User: How does a small protein grip exposed strand edges, where backbone groups need hydrogen-bond partners and greasy side chains sit among charged ones? My target is DUF4097 and DUF4098 domain-containing protein YvlB, from Nonomuraea.

Target: MPVFSTPTPPAVHVDLPAGDLRVCATERQDTVVEVRPAEPASSDDHAYARSILVEQADGVITVKAPDGQRSRRAVHVDIALPEGSSLLAHTASTDVTTTGRLGEVAITCASGDVTVEHAVALRITTASGDVRCDVIEGDAVIDATSGKVGVGSVGGHVNVTTASGSAVIGRAHGDVTSRTASGDIVVHAVTRGQVNARSASGNVTLAVTEGSAAWLEISSLSGRVSSELEQSGEPGDAAETLEVHARTLSGDIAVLRASTR

Starting 88-residue minibinder: SRRLADIDLVLTENRRIEEDDLRVEIEVDGNRIRIEIEFRNAAGNEREWTLIFSKSSLKRGFGIVLDSNDLRVRVERDDDGDFTLRIR

Folding the sequences together gives this model.
């Protein structure tokens, strides 16, 4: 079980075909990589787990499956590392879970679910599987061909693109861009900036923080449109401004006031 | 192929407008404006749009635009603070 001295948060690069990857960021000054066989009773899986390259070079910790193998063999990889560490992961059919506060996170996978608890910045590209992110301090870019995308809180700009699947954004403090071909778009709270939400076949629901002054452009070719922007009193001099562009071809669009909290 | 309507109003009082393929109901109640629009397009499909907002939700020069191939609805708060409705 390799242990590396990392008093400064490292960059970690992971390239795995199948299994699961768990990354846990805590207050620590070392990085521990544990590679386990997918099936503990399998001698082939034990041999495969031993073949995974784990090394530190040029300030980067690398966890990599051997080149040229064609059968999908699975491994379980657990990485414990300092808060603020960066992660670059390329996987095929691997579930990826991170806990604790990471710096920059970039994940590319073909299939499998991706869960990121907390990152400074995020980029996720996946062909299939669900994506859930809890807190992103800066910008988030998520491109998911098939699957549900959920983002809890984004401090910067958020861009979510799907072909088949819904996108749910909890609270956005910067610009929001969300596009899907087939699926719903929901934003539970947006405060300022520009919102561009487009679906071809699905509903768009956007909640605007109370007190914001809003310009709305809403287009639905064959659905219902509703906008309920009630509030008591006039916005103050320092009220935030918001521009909303929401579009669907066949679906409903609702623009509402968000609950304050 | 038909035009549904050509409407241009200042939203100061309750109104009901009914034309062949279009019905518009407007309620102005203090700080609240409610606009219900029902229309039938050239293919015979019926659509229903509902806008409810507080006047204080729109700054001067801001508005709400609803669009489809058959109908465009524009509500704006102009520079004088008046709310206008245009339907084309």

Advisor: This binder pairs strands with the target's, backbone to backbone, along target residues 214–220 and 225–229. Residues numbered above 200 here are the target's, and the rest are the binder's. All structures and binding outcomes here are computed, not measured.

User: What does E48K/S57M do? Glu48 forms a salt bridge with target Arg224, while loop residue Ser57 hydrogen-bonds to Ala214, Leu229 and Arg257.

Advisor: It is predicted to be neutral, so the parent sequence stays. Lys48 only grazes Arg224 and Val225. Met57 keeps the Ala214 backbone bond and rests against Ala214 and Leu229, perhaps offsetting the lost polar contacts.

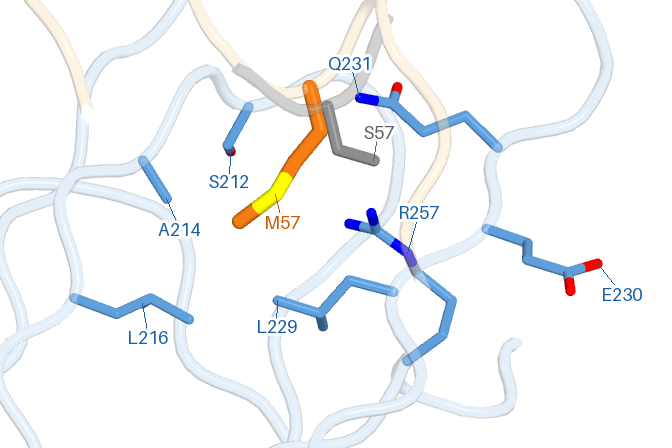
S57M near target Ala214, Leu229 and Arg257, with the old side chain gray, the new one orange and target residues blue. These views use one predicted model apiece and draw its polar contacts as dashes; the description keeps to bonds found in a majority of the models.

User: And S54M? Ser54 pairs with the Leu229 backbone, touches Glu230 and hydrogen-bonds to the Gln231 backbone.

Advisor: This mutant ranks worse and is dropped. The prediction gives it no reliable placement on the target. A small hydroxyl probably suits this strand end, whereas methionine is bulkier and cannot supply the same hydrogen bond.

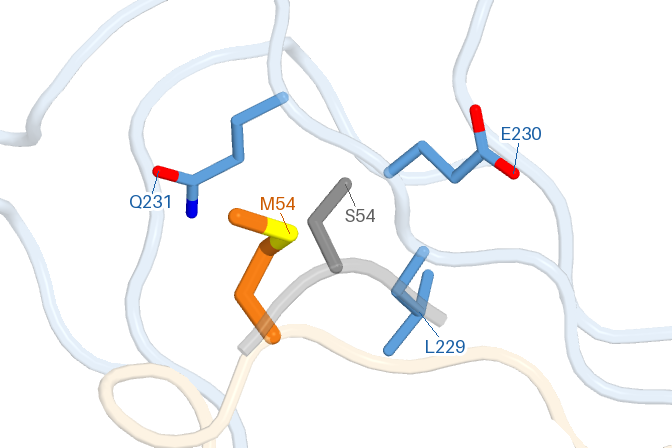
S54M beside target Leu229, Glu230 and Gln231.

User: What about S57D/D67T? Ser57 reaches Arg257, and Asp67 uses its backbone to bond with Ile218, Ser219 and Ser220.

Advisor: The pair comes out behind in the prediction and is discarded. Its binding geometry is uncertain. Aspartate might be awkward near Glu230 despite the neighbouring Arg257, but either mutation could be responsible.

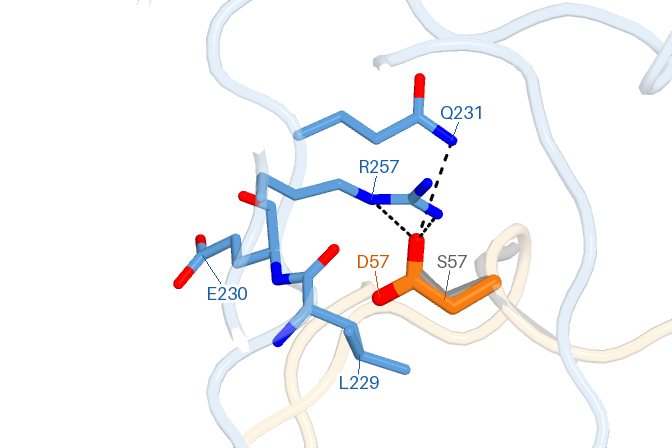
S57D among target Leu229, Glu230, Gln231 and Arg257.

User: How does S57G/N69L fare? It removes the Ser57 side chain near Leu229 and Arg257, and replaces loop residue Asn69, which brushes Leu221.

Advisor: It ranks about level with the parent sequence, which is retained. Gly57 has only faint contact with Gln231 and Arg257, while Leu69 settles against Leu221. A loss and a gain may cancel, or neither may matter much.

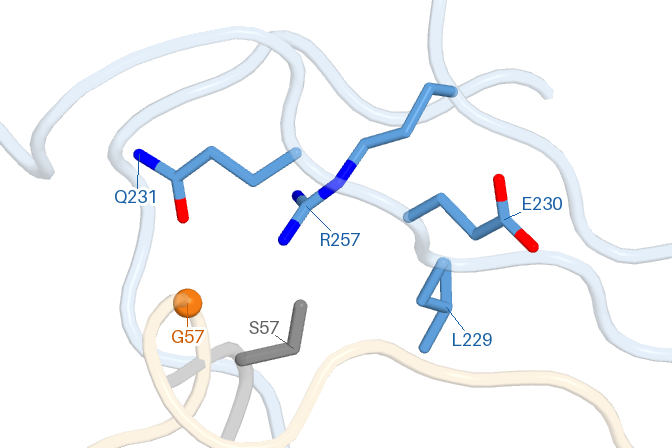
S57G with target Leu229, Gln231 and Arg257.

User: What happens with I52M? Ile52 pairs with the Ser227 and Leu229 backbones and lies against Glu228 and Glu230.

Advisor: The predicted effect is neutral, and isoleucine stays. Met52 keeps that pairing and adds a backbone bond to Glu228, though the Glu230 contact and the Glu48 salt bridge disappear. This position seems to work largely through its backbone.

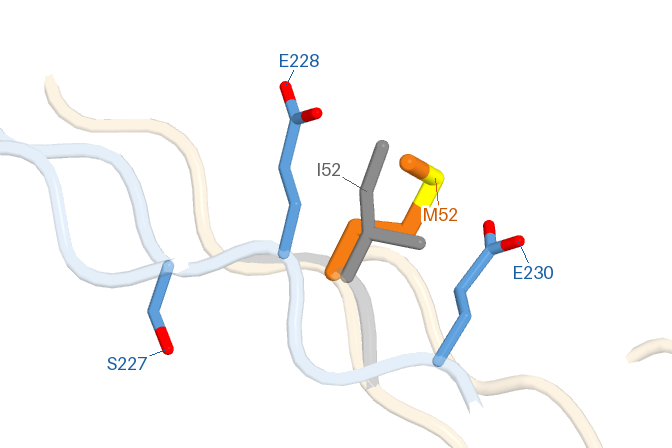
I52M alongside target Ser227, Glu228 and Glu230.

User: Consider W49I/I64Q/N69V. Trp49 covers Arg224 and Val225, Ile64 touches Leu216, and Asn69 skims Leu221.

Advisor: That combination is inferior by the score and is set aside. No dependable bound arrangement emerges. Losing the broad indole ring or putting an amide against Leu216 could each be costly, but this mutant cannot separate the causes.

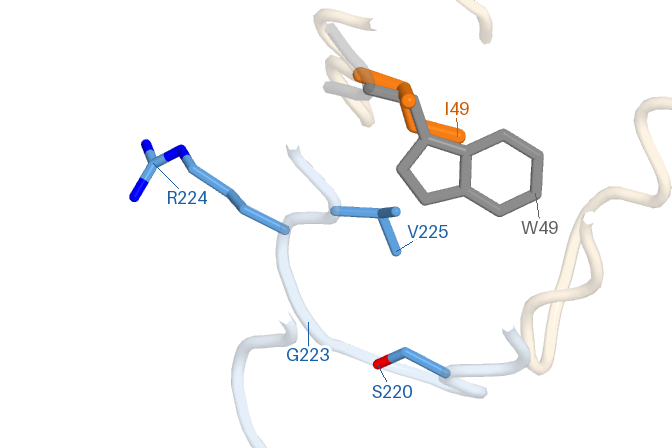
W49I, laid onto the earlier design's pose, near target Gly223, Arg224 and Val225.

User: And V65Y/D67S? Val65 lies against Trp215 and Glu217 and pairs with Leu216 and Ile218, while Asp67 continues the pairing toward Ser220.

Advisor: This mutant is predicted to strengthen binding and becomes the parent sequence. Tyr65 keeps valine's partners, and Ser67 adds a hydrogen bond to Ser219, although the Glu48 salt bridge is lost. That new bond, or removing negative charge near Glu217, may help, but neither mutation is isolated.

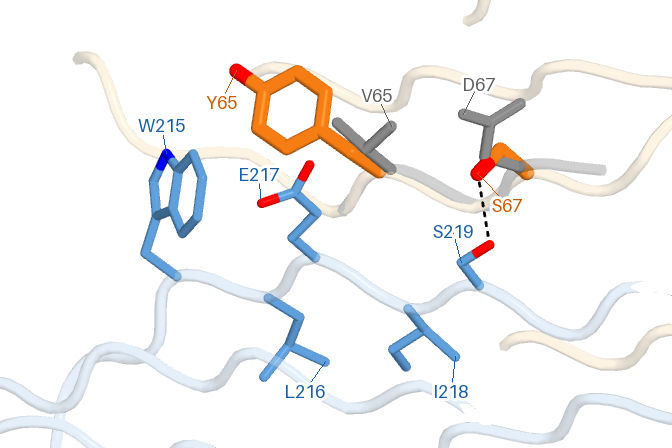
V65Y and D67S along target Trp215, Glu217, Ile218 and Ser219.

User: What of Y65V/L66A/S68N? Tyr65 contacts Trp215 and Glu217, Leu66 nestles against Ile218 and Val225, and Ser68 touches Leu221.

Advisor: It ranks better, and all three mutations carry forward. Val65 and Asn68 keep their predecessors' partners, Ala66 hardly reaches Ile218 or Val225, and Ser67 loses its added bond. These contacts do not explain the gain, though tyrosine appears dispensable.

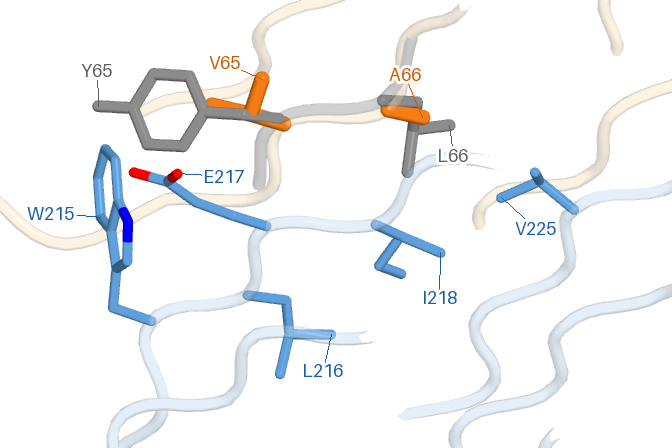
Y65V and L66A facing target Trp215, Glu217, Ile218 and Val225.

User: What does L58F do? Leu58, in the loop between the pairing strands, only just reaches Ala214.

Advisor: Predicted to be beneficial, it joins the parent sequence. Phe58 makes fuller contact with Ala214, plausibly because its ring covers nonpolar surface that leucine leaves open. Binder Asn31 also gains a bond to the Gln231 backbone, while Ser56 rearranges its bonding to Gln231 and touches Glu234.

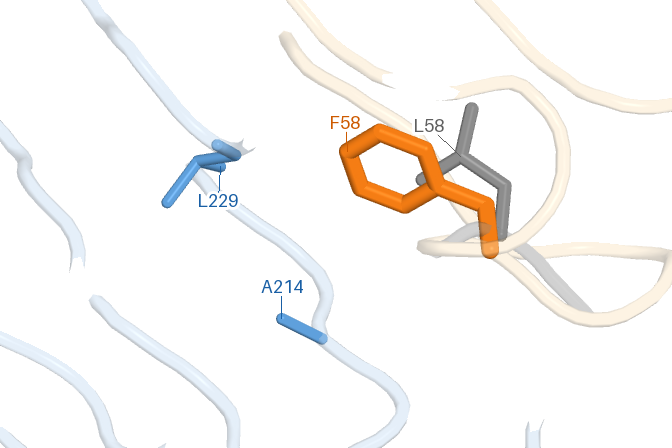
L58F next to target Ala214 and Leu229.

User: How about I37V/E38R/F62M? Ile37 and Glu38 have no persistent target contact, while Phe62 spans Ala213, Ala214, Trp215 and Thr241.

Advisor: The ranking is essentially unchanged, so none is kept. Val37 and Arg38 likewise make no lasting contact, and Met62 holds only Ala213 and Ala214. Phe58 now reaches Leu229, which may compensate.

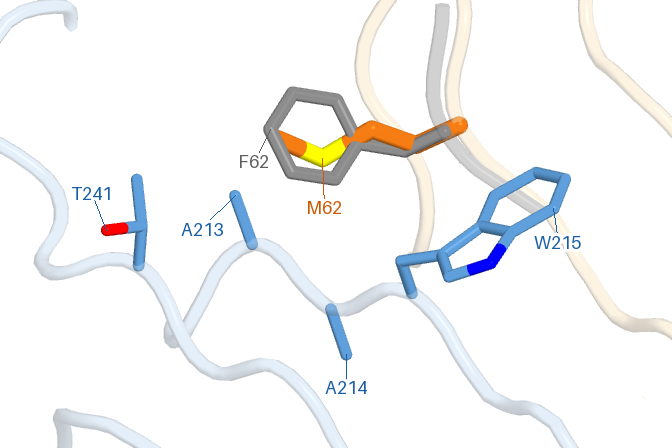
F62M by target Ala213, Ala214, Trp215 and Thr241.

User: And W49M? Trp49 now hydrogen-bonds to the Gly223 backbone as well as covering Arg224 and Val225.

Advisor: The mutation is predicted to weaken binding, so tryptophan remains. Met49 scarcely meets Val225, and new contacts from Glu48, Phe58 and Ser67 do not make up for it. The likely loss is the ring's broad surface, which isoleucine also lacks.

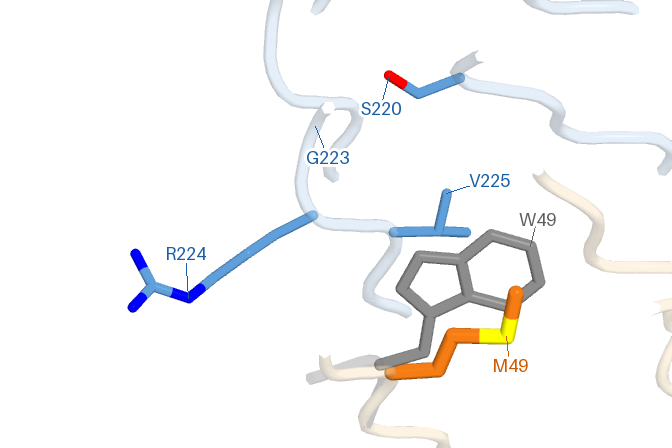
W49M near target Gly223, Arg224 and Val225.

User: What about R47M/I64T/A66L/E76Q? Arg47 touches Ser222 and bonds to its backbone, Ile64 contacts Leu216 and Ile218, Ala66 grazes Ile218 and Val225, and Glu76 rests on Trp215.

Advisor: This set comes out ahead in the prediction and becomes the parent sequence. Leu66 again fills the space by Ile218 and Val225, Thr64 keeps Leu216, Met47 touches Ser222 without the bond, and Gln76 stays on Trp215. Glu48 gains backbone pairing with Val225, while Trp49 loses Gly223 and Arg224. Restored hydrophobic packing is a plausible contributor, but no single mutation can take the credit.

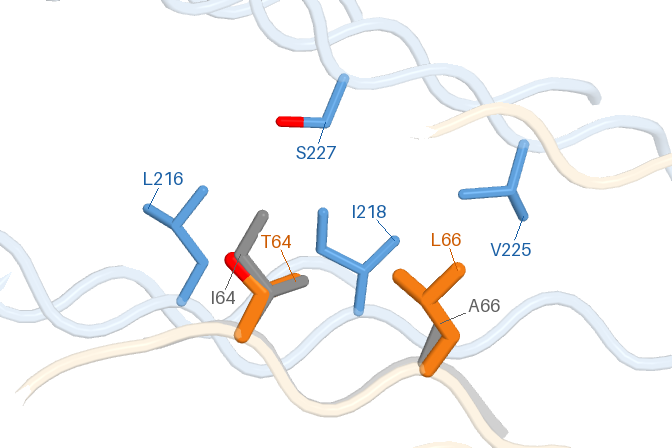
I64T and A66L opposite target Leu216, Ile218, Val225 and Ser227.

User: What does R32K change? Arg32, on a neighbouring binder strand, forms a salt bridge with Glu230.

Advisor: The two rank about equally, and arginine stays. Lys32 preserves the bridge and also lies against Glu230, suggesting that either positive side chain serves.

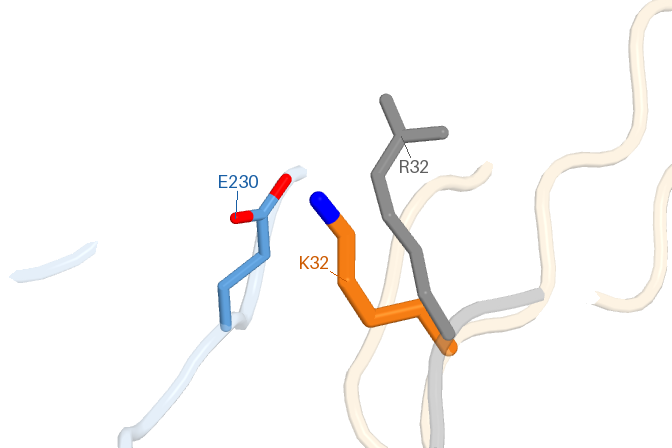
R32K with target Glu230.

User: And L51I/S57I/T64D? Leu51 brushes Ser227, Ser57 hydrogen-bonds to Arg257 and the Leu229 backbone, and Thr64 touches Leu216.

Advisor: This mutant ranks far worse and is rejected. Ile51 still only brushes Ser227, and Ile57 trades hydrogen bonds for packing against Leu229 and Gln231. Asp64 bonds to Ser227 but places a charge against Leu216. Stripping water from that carboxylate may be expensive, although the branched Ile57 could also strain the loop.

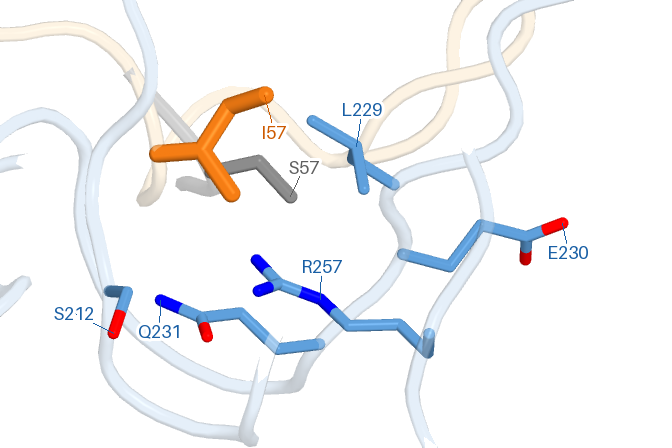
S57I among target Leu229, Gln231 and Arg257.

User: Which design is best overall, and what does this target want?

Advisor: The best carries R47M/L58F/I64T/D67S/S68N/E76Q. It ranks far better than the start, and its interface is confidently predicted.

Final sequence: SRRLADIDLVLTENRRIEEDDLRVEIEVDGNRIRIEIEFRNAAGNEMEWTLIFSKSSFKRGFGTVLSNNDLRVRVQRDDDGDFTLRIR

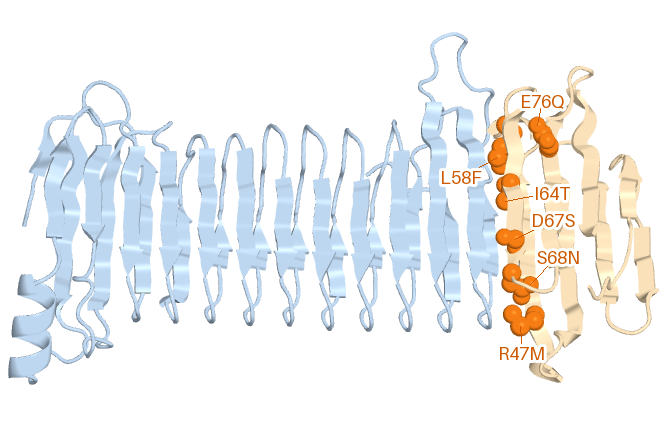
The whole final complex, with the target pale blue, the binder pale orange and side chains that differ from the start as orange spheres.

The predictions favor backbone pairing on both target strands: binder positions 48, 50, 52 and 54 along Val225 to Leu229, and 63, 65 and 67 along Leu216 to Ser219. Around that frame they favor tryptophan at 49 over Val225, phenylalanine at 58 against Ala214 and Leu229, and a small hydroxyl at 54 near the Gln231 backbone. The best design also has leucine at 66, serine at 67 and asparagine at 68, though their separate contributions are unresolved.

Arginine or lysine at 32 suits Glu230, methionine is tolerated at 52, and the salt bridge from 48 appears optional. The predictions argue most clearly against methionine at 49 or 54. More tentatively, since these appear only in combinations, they disfavor aspartate or isoleucine at 57 and aspartate or glutamine at 64, where isoleucine or threonine fits against Leu216.